A tyrosine on a β-strand, with acidic side chains on the strands around it, marked the site for this nanobody. The target was VirB7, a putative type IV secretion system lipoprotein from Alistipes.

The target sequence was: MKKFLLLALAAFALAACNDDDTPDEFVQGDNTIAVFENDRLVFYDYDVFWEYSEPYTDPYGVTCIDLYMNKTRFVQNMPALDMEVPGIPIHPTPAGFEFDLRQAVPYYRGEPMPRYTLYDLEGELNGTLLEVEFSCIGYDVEYLGRF

The starting nanobody was: EVQLVESGGGLVQPGGSLRLSCAASGFTDVGHPWIHWVRRAPGKGEELVARINRYSGSTYYADSVKGRFTISADISKNTAYLQMNSLRVEDTAVYYCARGSVVIGFDGRRDLFFHWGQGTLVTVSS

Predicted complex (target, then binder):
């Protein structure tokens, strides 16, 4: 799991890429996503609105959260969608929690979207800082948000 | 399709009791653990009355109803209940059940409602 902010990596990736979709001066900030294809930054968005639920215990005794990926798109030509990942099992930590799932199916408007299955869904809440990463439809996505 | 259907409303005298039910169906996930009762009285906005985590049984009540109302859930029937005792004229409202979460975002903690029922009318009058 990555523990570093993407600031330095994004600047380095921009210097190495000749892709018209690559932003000139992307800086990872609060409530942002960065989207990579083959380790090249191909899209970013500062206007996402992610939320997470208070932890709860599911019917099987597993501590979970729901992750809300509001106003989110993974490519420039995609509409911003309010997607969610319900029932993510978490492990408590002293400063928050962490999670690591091999895969998760997101929901849109209450319906599962299996074509957009998230792979290697990893995340950590450390104090007020939430970091989340996964792969989806051939892209690697990294989210950073301070709450 | 997620559906929430309220029942149990009606006319009752002050001091009386009613039990509301919220039957839920169509859930395909374990998320959104909270069922809420929200009411709208004439001339007022929405008021959160009570909520229950249908898995853990944890509850919250508005100050206006504490000691008089009890929320409960039966997971096997996928139903939440609101037992309303010692009813007062100011409890007159349309009562809605709603499925949702308590969420944390960059601007704080808030209730988030995804699915609403059609409502059931409770009238408390002499």
């Amino acid at each position: 799991m990555k523990k570093f902010l993407l600031l330095a990596l994004a600047a380095f990736a921009l210097a190495a890429c000749n892709d018209d979709d690559t932003p000139d001066e992307f800086v990872q900030g609060d409530n942002t996503i960065a989207v990579f294809e083959n380790d090249r930054l191909v899209f970013y968005d500062y206007d996402v609105f992610w939320e997470y639920s208070e932890p709860y215990t599911d019917p099987y005794g597993v501590t979970c959260i729901d992750l809300y990926m509001n106003k989110t798109r993974f490519v420039q030509n995609m509409p911003a969608l309010d997607m969610e990942v319900p029932g993510i099992p978490i492990h408590p930590t002293p400063a928050g929690f962490e999670f690591d799932l091999r895969q998760a199916v997101p929901y849109y408007r209450g319906e599962p979207m299996p074509r957009y299955t998230l792979y290697d869904l990893e995340g950590e809440l450390n104090g007020t800082l939430l970091e989340v990463e996964f792969s989806c439809i051939g892209y690697d996505v990294e989210y950073l948000g301070r709450f | 399709e997620v559906q929430l259907v309220e029942s149990g409303g009606g006319l009752v005298q002050p001091g009386g009791s009613l039990r509301l039910s919220c039957a839920a169906s169509g859930f395909t996930d374990v998320g959104h653990p909270w069922i809420h009762w929200v009411r709208r009285a004439p001339g007022k906005g929405e008021e959160l009355v009570a909520r229950i985590n249908r898995y853990s049984g944890s509850t919250y009540y508005a100050d206006s109803v504490k000691g008089r109302f009890t929320i409960s859930a039966d997971i096997s029937k996928n139903t939440a209940y609101l037992q309303m005792n010692s009813l007062r004229v100011e409890d007159t409202a349309v009562y809605y059940c709603a499925r949702g979460s308590v969420v944390i975002g960059f601007d704080g903690r808030r209730d988030l409602f995804f699915h609403w029922g059609q409502g059931t009318l409770v009238t408390v009058s002499s």

Every structure and every verdict on binding here was computed, and none was checked by experiment. Numbering ran sequentially along each chain, with no antibody scheme. That tyrosine was the target's Tyr68, and the nanobody approached the area with its three loops, CDR1, CDR2 and CDR3. Each design was made from, and compared with, the best so far, which I'll call the template.

The first design put threonine in place of Gly31, a CDR1 residue that only grazed the target's Tyr56, Asp66, Pro86 and Gly87. Predicted binding was about the same, so the template stood. The threonine rested against Pro86 and Gly87, but the binder's Asp29 lost its contacts, perhaps an even trade.

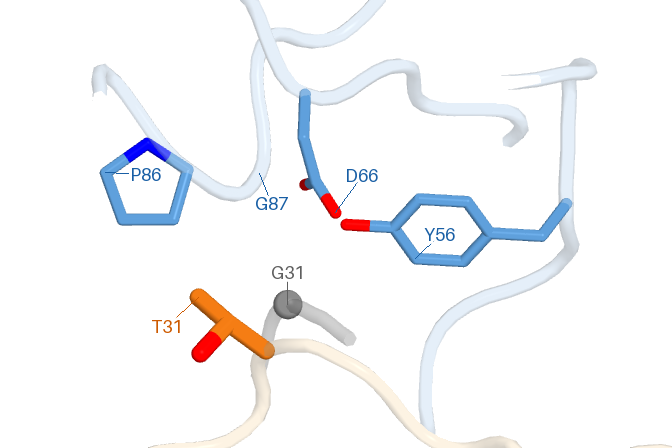
Threonine (new, orange) in place of Gly31 (old, gray), with the target's Tyr56, Asp66, Pro86 and Gly87 in blue. Only one of the repeated predictions is pictured each time, with dashes for its possible hydrogen bonds; only those that persist from model to model count as bonds in the text.

Next came tyrosine in place of Asp29 in CDR1, with leucine in place of Phe114 in CDR3. The aspartate had touched the target's Pro86 and Tyr107 while lying near Glu84, and the phenylalanine had leaned on Tyr68. Predicted affinity was higher, and this became the template. Tyr29 kept the packing, reached the target's Gly110 and hydrogen-bonded to Glu84, while Leu114 hardly met Tyr68. Removing a negative charge beside a glutamate plausibly helped, though neither swap was tested alone.

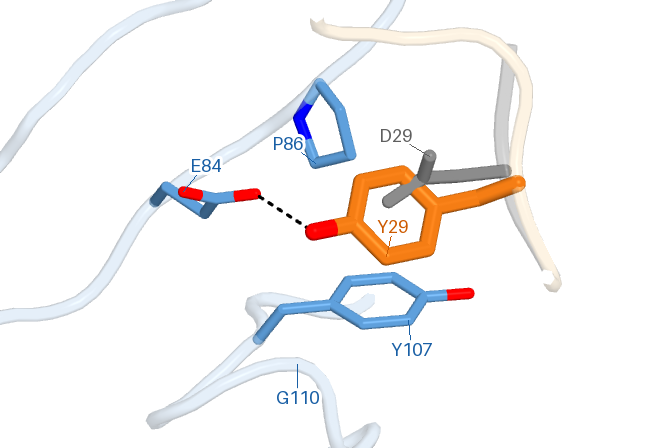
Tyrosine in place of Asp29, with the target's Glu84, Pro86, Tyr107 and Gly110.

Glycine then went in place of Ser101, a CDR3 residue hydrogen-bonded to the target's Tyr68. Predicted binding hardly moved, and serine stayed. The glycine made no lasting contact, suggesting that the bond was worth little.

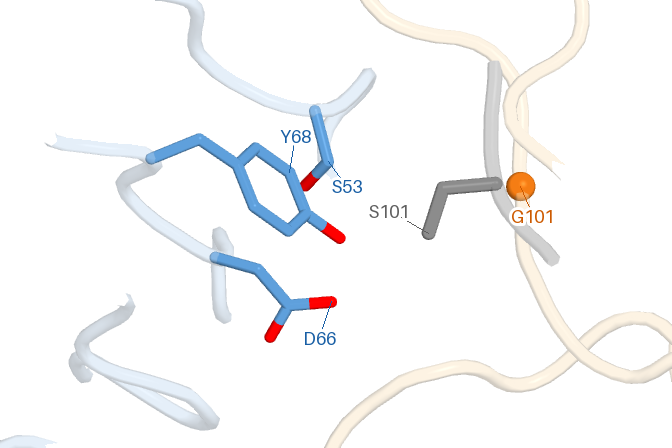
Glycine in place of Ser101, with the target's Ser53, Asp66 and Tyr68.

Another design had methionine in place of Pro33 in CDR1 and tryptophan in place of Tyr55 in CDR2. The proline had sat against the target's Tyr56, the tyrosine against Asp58 and Pro59. The pair was predicted to weaken binding and was dropped. Methionine still met Tyr56, but tryptophan held only Pro59, and the binder's Tyr29 lost its bond to Glu84. Either the loss of proline's rigidity or the larger ring could have been responsible.

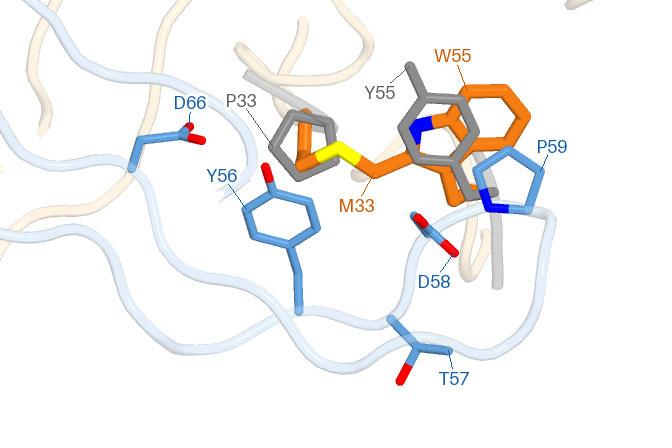
Methionine in place of Pro33 and tryptophan in place of Tyr55, with the target's Tyr56, Asp58 and Pro59.

Further along CDR2, threonine was tried in place of Ser56, which brushed the target's Thr57. Predicted affinity stayed level, and the template was unchanged. The binder's Tyr55 picked up the target's Tyr56, but the threonine found no steady partner, as might be expected at the rim of a site.

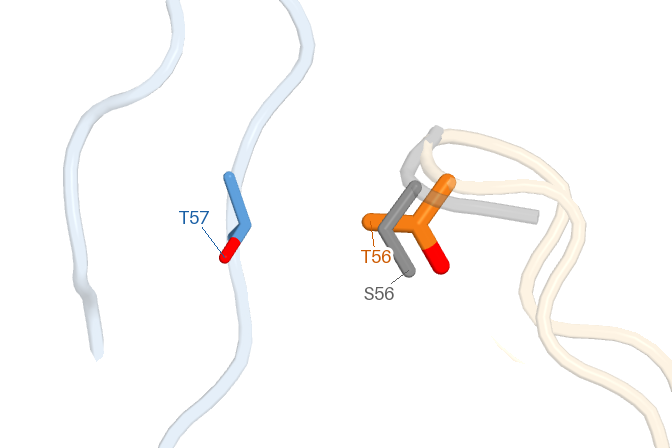
Threonine in place of Ser56, with the target's Thr57.

Then came glutamate in place of Tyr55 and isoleucine in place of Val103. Tyr55 had lain against the target's Asp58 and Pro59, and Val103, in CDR3, against Glu51, Tyr52 and Tyr68. Predicted binding was far weaker, and both were discarded. The complex could not be modelled reliably, so there were no new contacts to read. Glutamate may have been repelled by Asp58, or isoleucine may have crowded a snug spot.

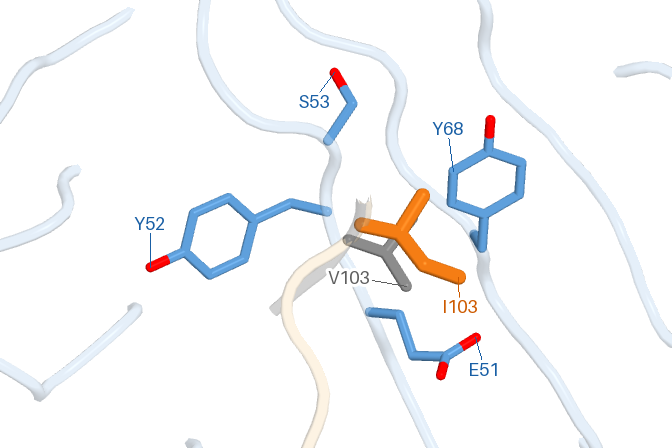
Isoleucine in place of Val103, with the target's Glu51, Tyr52, Ser53 and Tyr68.

In CDR1, tyrosine went in place of Trp34, which had no stable contact with the target. The swap was predicted to strengthen binding and was carried forward. Tyrosine made no stable contact either, although the binder's Glu1 gained a backbone hydrogen bond to the target's Glu111, and Tyr55 settled against the target's Tyr56. The effect was probably indirect.

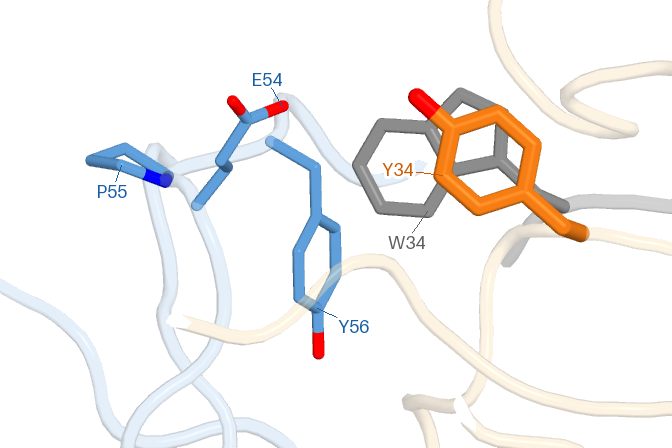
Tyrosine in place of Trp34, with the target's Glu54, Pro55 and Tyr56.

The following design put histidine in place of that Tyr34, which had no hold on the target. Predicted affinity was higher, giving a new template. Histidine also stayed out of contact, and the Glu1 bond disappeared, so contacts did not explain the gain. A smaller ring may have let the loops settle more comfortably.

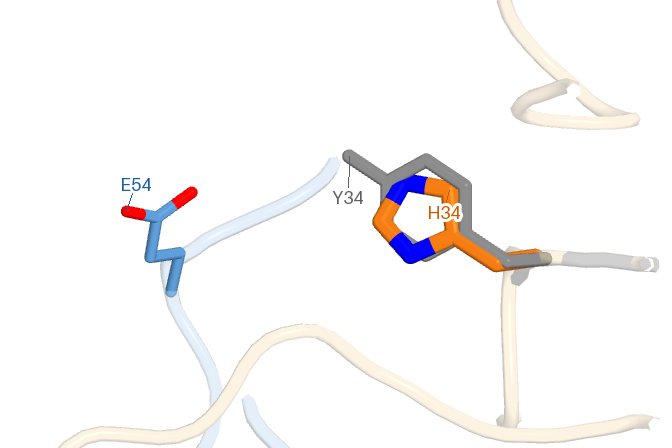
Histidine in place of Tyr34, with the target's Glu54.

In CDR3, tryptophan went in place of Ile104, which paired its backbone with the target's Tyr52 and nestled against Tyr52, Glu54 and Phe147. Predicted binding was much the same, so isoleucine remained. Tryptophan kept only the bond and packing with Tyr52. Elsewhere the binder's Val2 met the target's Gly110, and Tyr29 regained a bond to Glu84 that the template had lost. The backbone pairing may have mattered more than the side chain.

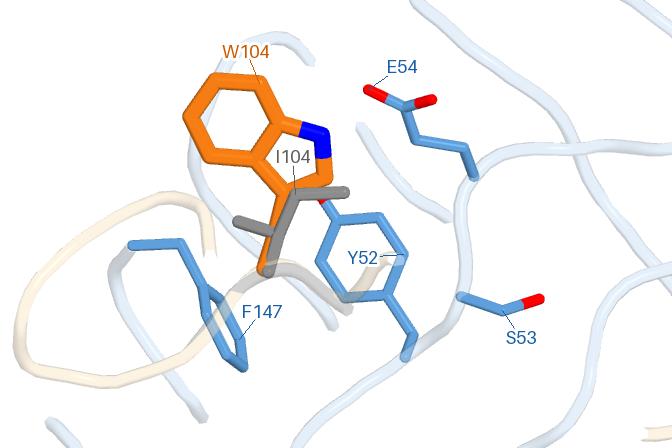
Tryptophan in place of Ile104, with the target's Tyr52, Glu54 and Phe147.

Asparagine was then tried in place of Gly31, still lightly touching the target's Tyr56, Asp66, Pro86 and Gly87. Predicted affinity was far lower, and glycine stayed. Asparagine pressed against the first three and hydrogen-bonded to Glu84. However, the binder's His32 and Ser101 both lost their bonds to Asp66, and Tyr29 left Pro86. The new contacts apparently came at the price of displacing their neighbors.

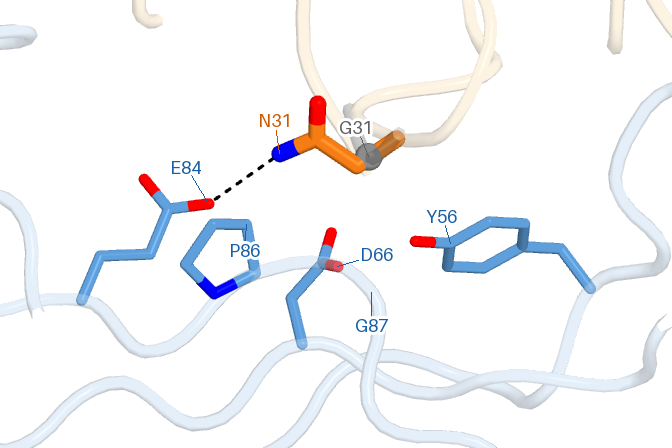
Asparagine in place of Gly31, with the target's Tyr56, Asp66, Glu84 and Pro86.

At the end of CDR3, glutamine went in place of His115, which skimmed the target's Arg109 and Gly110. This was predicted to weaken binding and was set aside. Glutamine had no steady contact, and the binder's Ser101 stopped packing against Tyr68, though Tyr29 and His32 gained hydrogen bonds. Those mixed changes offered no clear explanation.

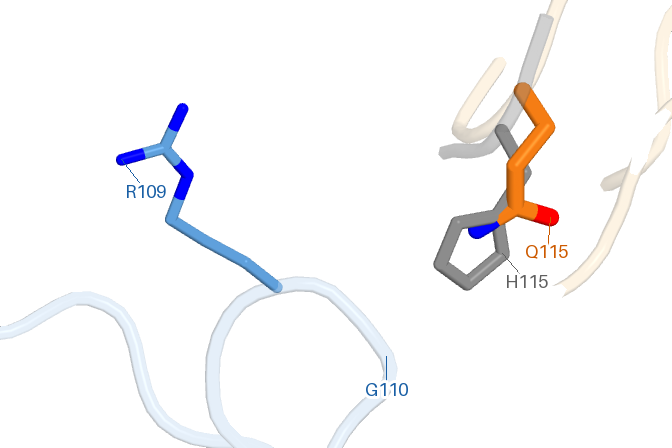
Glutamine in place of His115, with the target's Arg109 and Gly110.

Next was lysine in place of Arg110, the CDR3 residue that formed a salt bridge with the target's Glu51. Predicted affinity was essentially unchanged, and arginine was kept. Lysine made the same bridge, while the binder's Asp107 drew near the like-charged Glu51. Either positive side chain seemed to serve.

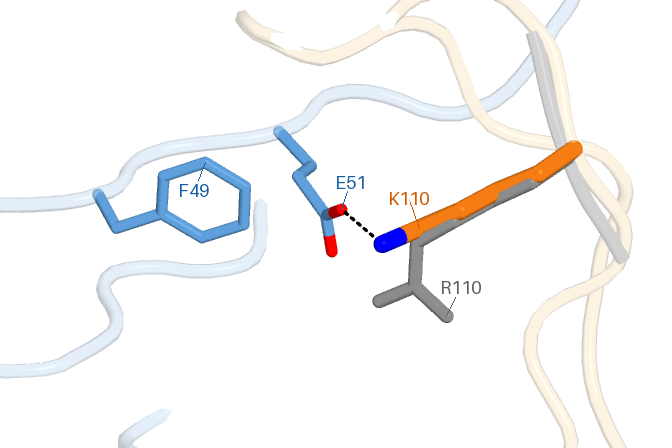
Lysine in place of Arg110, with the target's Phe49 and Glu51.

Back in CDR1, glycine went in place of His32, which bonded through its backbone to the target's Asp66 and both touched and hydrogen-bonded to Glu84. Predicted binding was weaker, so the template held. The backbone bond survived, but the Glu84 contacts went, the binder's Tyr29 slid from Pro86 and Tyr107 to Pro59, and Val30 left Asp58. Glycine's flexibility may have loosened the loop.

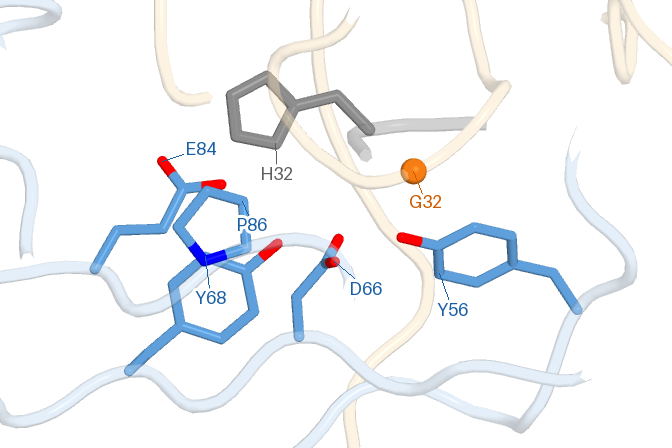
Glycine in place of His32, with the target's Asp66, Tyr68 and Glu84.

Another design put valine in place of Gly31, with its faint contacts around the target's Asp66 and Pro86. The swap was predicted to weaken binding greatly and was not kept. Valine found no steady partner, the binder's His32 and Ser101 lost their bonds to Asp66, and Val30 came off Asp58. As with asparagine, losing Asp66 seemed the likely cost. Why the similarly shaped threonine was tolerated was unclear, though it had been tested on an earlier template.

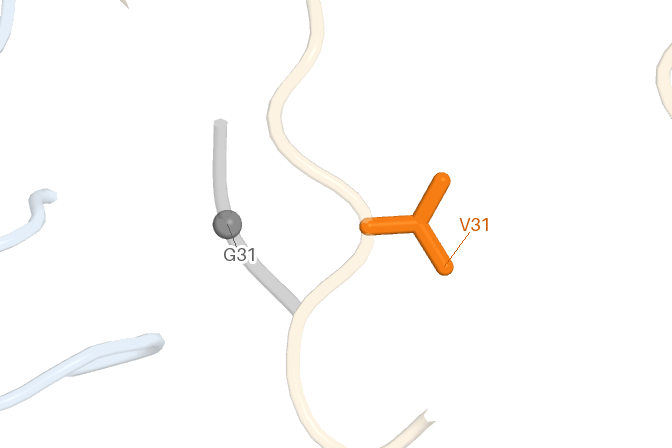
Valine in place of Gly31, with the old binder laid onto the new pose and no target residue near enough to draw.

Alanine was tried in place of His32, the partner of the target's Asp66 and Glu84. Predicted binding was comparable, and histidine remained. Alanine kept the backbone bond and gave up Glu84, which bonded to the binder's Tyr29 instead, while Ser101 lost its contacts. The ring thus looked dispensable, which pointed to flexibility as glycine's problem.

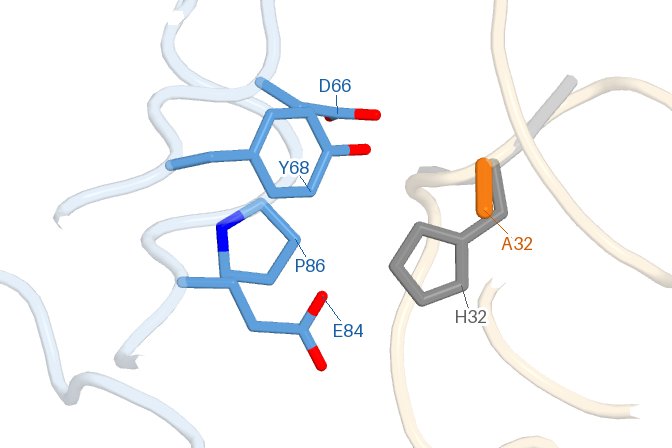
Alanine in place of His32, with the target's Asp66, Tyr68, Glu84 and Pro86.

Then came tyrosine in place of Val30 in CDR1 and arginine in place of Phe106 in CDR3. The valine had touched the target's Asp58 and Gly87, sharing a backbone bond with the latter, and the phenylalanine had grazed Asn31, Phe49, Arg146 and Phe147. Together they left predicted affinity about where it was, and neither was adopted. Tyr30 shifted to the target's Pro59 and Tyr60, hydrogen-bonding to Tyr60, and Arg106 lay against Phe49. Gains and losses may have cancelled.

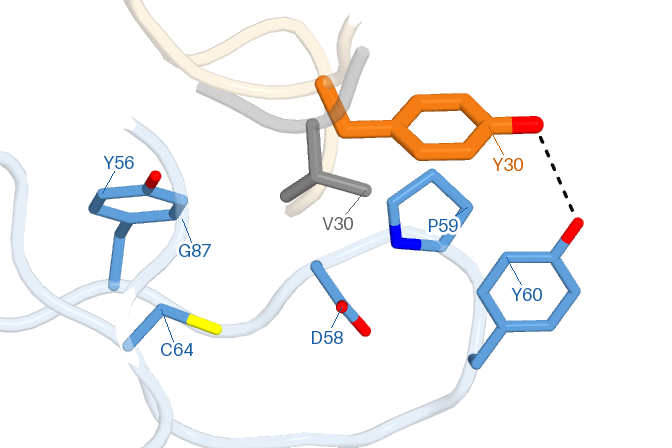
Tyrosine in place of Val30, with the target's Asp58, Pro59, Tyr60 and Gly87.

Within CDR3, glycines went in place of both Ser101 and Phe106. The serine by then bonded to the target's Asp66 and Tyr68, while the phenylalanine had only its glancing contacts. Little change in binding was predicted, and the template stood. Gly101 lost the serine's contacts, Gly106 just brushed Phe49 and Phe147, and the binder's His32 moved against Tyr68. Neither original side chain appeared essential.

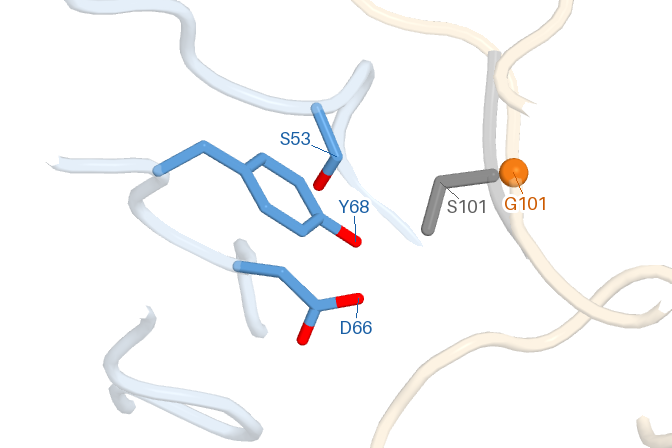
Glycine in place of Ser101, with the target's Ser53, Asp66 and Tyr68.

The best design overall therefore had tyrosine in place of Asp29, histidine in place of Trp34 and leucine in place of Phe114. Its predicted binding was far stronger than the starting nanobody's, and its interface was modelled with confidence.

Its sequence was: EVQLVESGGGLVQPGGSLRLSCAASGFTYVGHPHIHWVRRAPGKGEELVARINRYSGSTYYADSVKGRFTISADISKNTAYLQMNSLRVEDTAVYYCARGSVVIGFDGRRDLFLHWGQGTLVTVSS

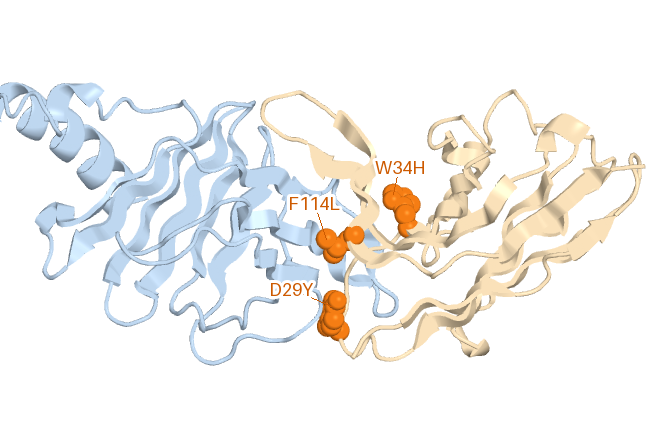
The whole final complex, with the target pale blue, the binder pale orange and the side chains changed from the start as orange spheres.

So what did this target want? The predictions favored a CDR3 whose residues 102 to 104 were hydrophobic and paired their backbone with the target's Tyr52 and Glu54, with Val103 and Leu112 covering Tyr68. Positive side chains at binder positions 109 and 110 answered Glu54 and Glu51, and the binder's Pro33 and Tyr55 covered the target's stretch from Tyr56 to Pro59.

In CDR1, they favored tyrosine at 29, tested only alongside leucine at 114, and backbone bonds from positions 30 and 32 to the target's Gly87 and Asp66. Glycine suited 31, histidine or alanine suited 32, and histidine beat the larger rings at 34. Positions 101 and 106 were forgiving.

The swaps to avoid, by these predictions, were asparagine or valine at 31, glycine at 32, glutamine at 115, and the two pairs that replaced Tyr55 along with Pro33 or Val103. Extra contacts seemed to be of little use when they cost CDR1 its backbone hold on the target's Asp66.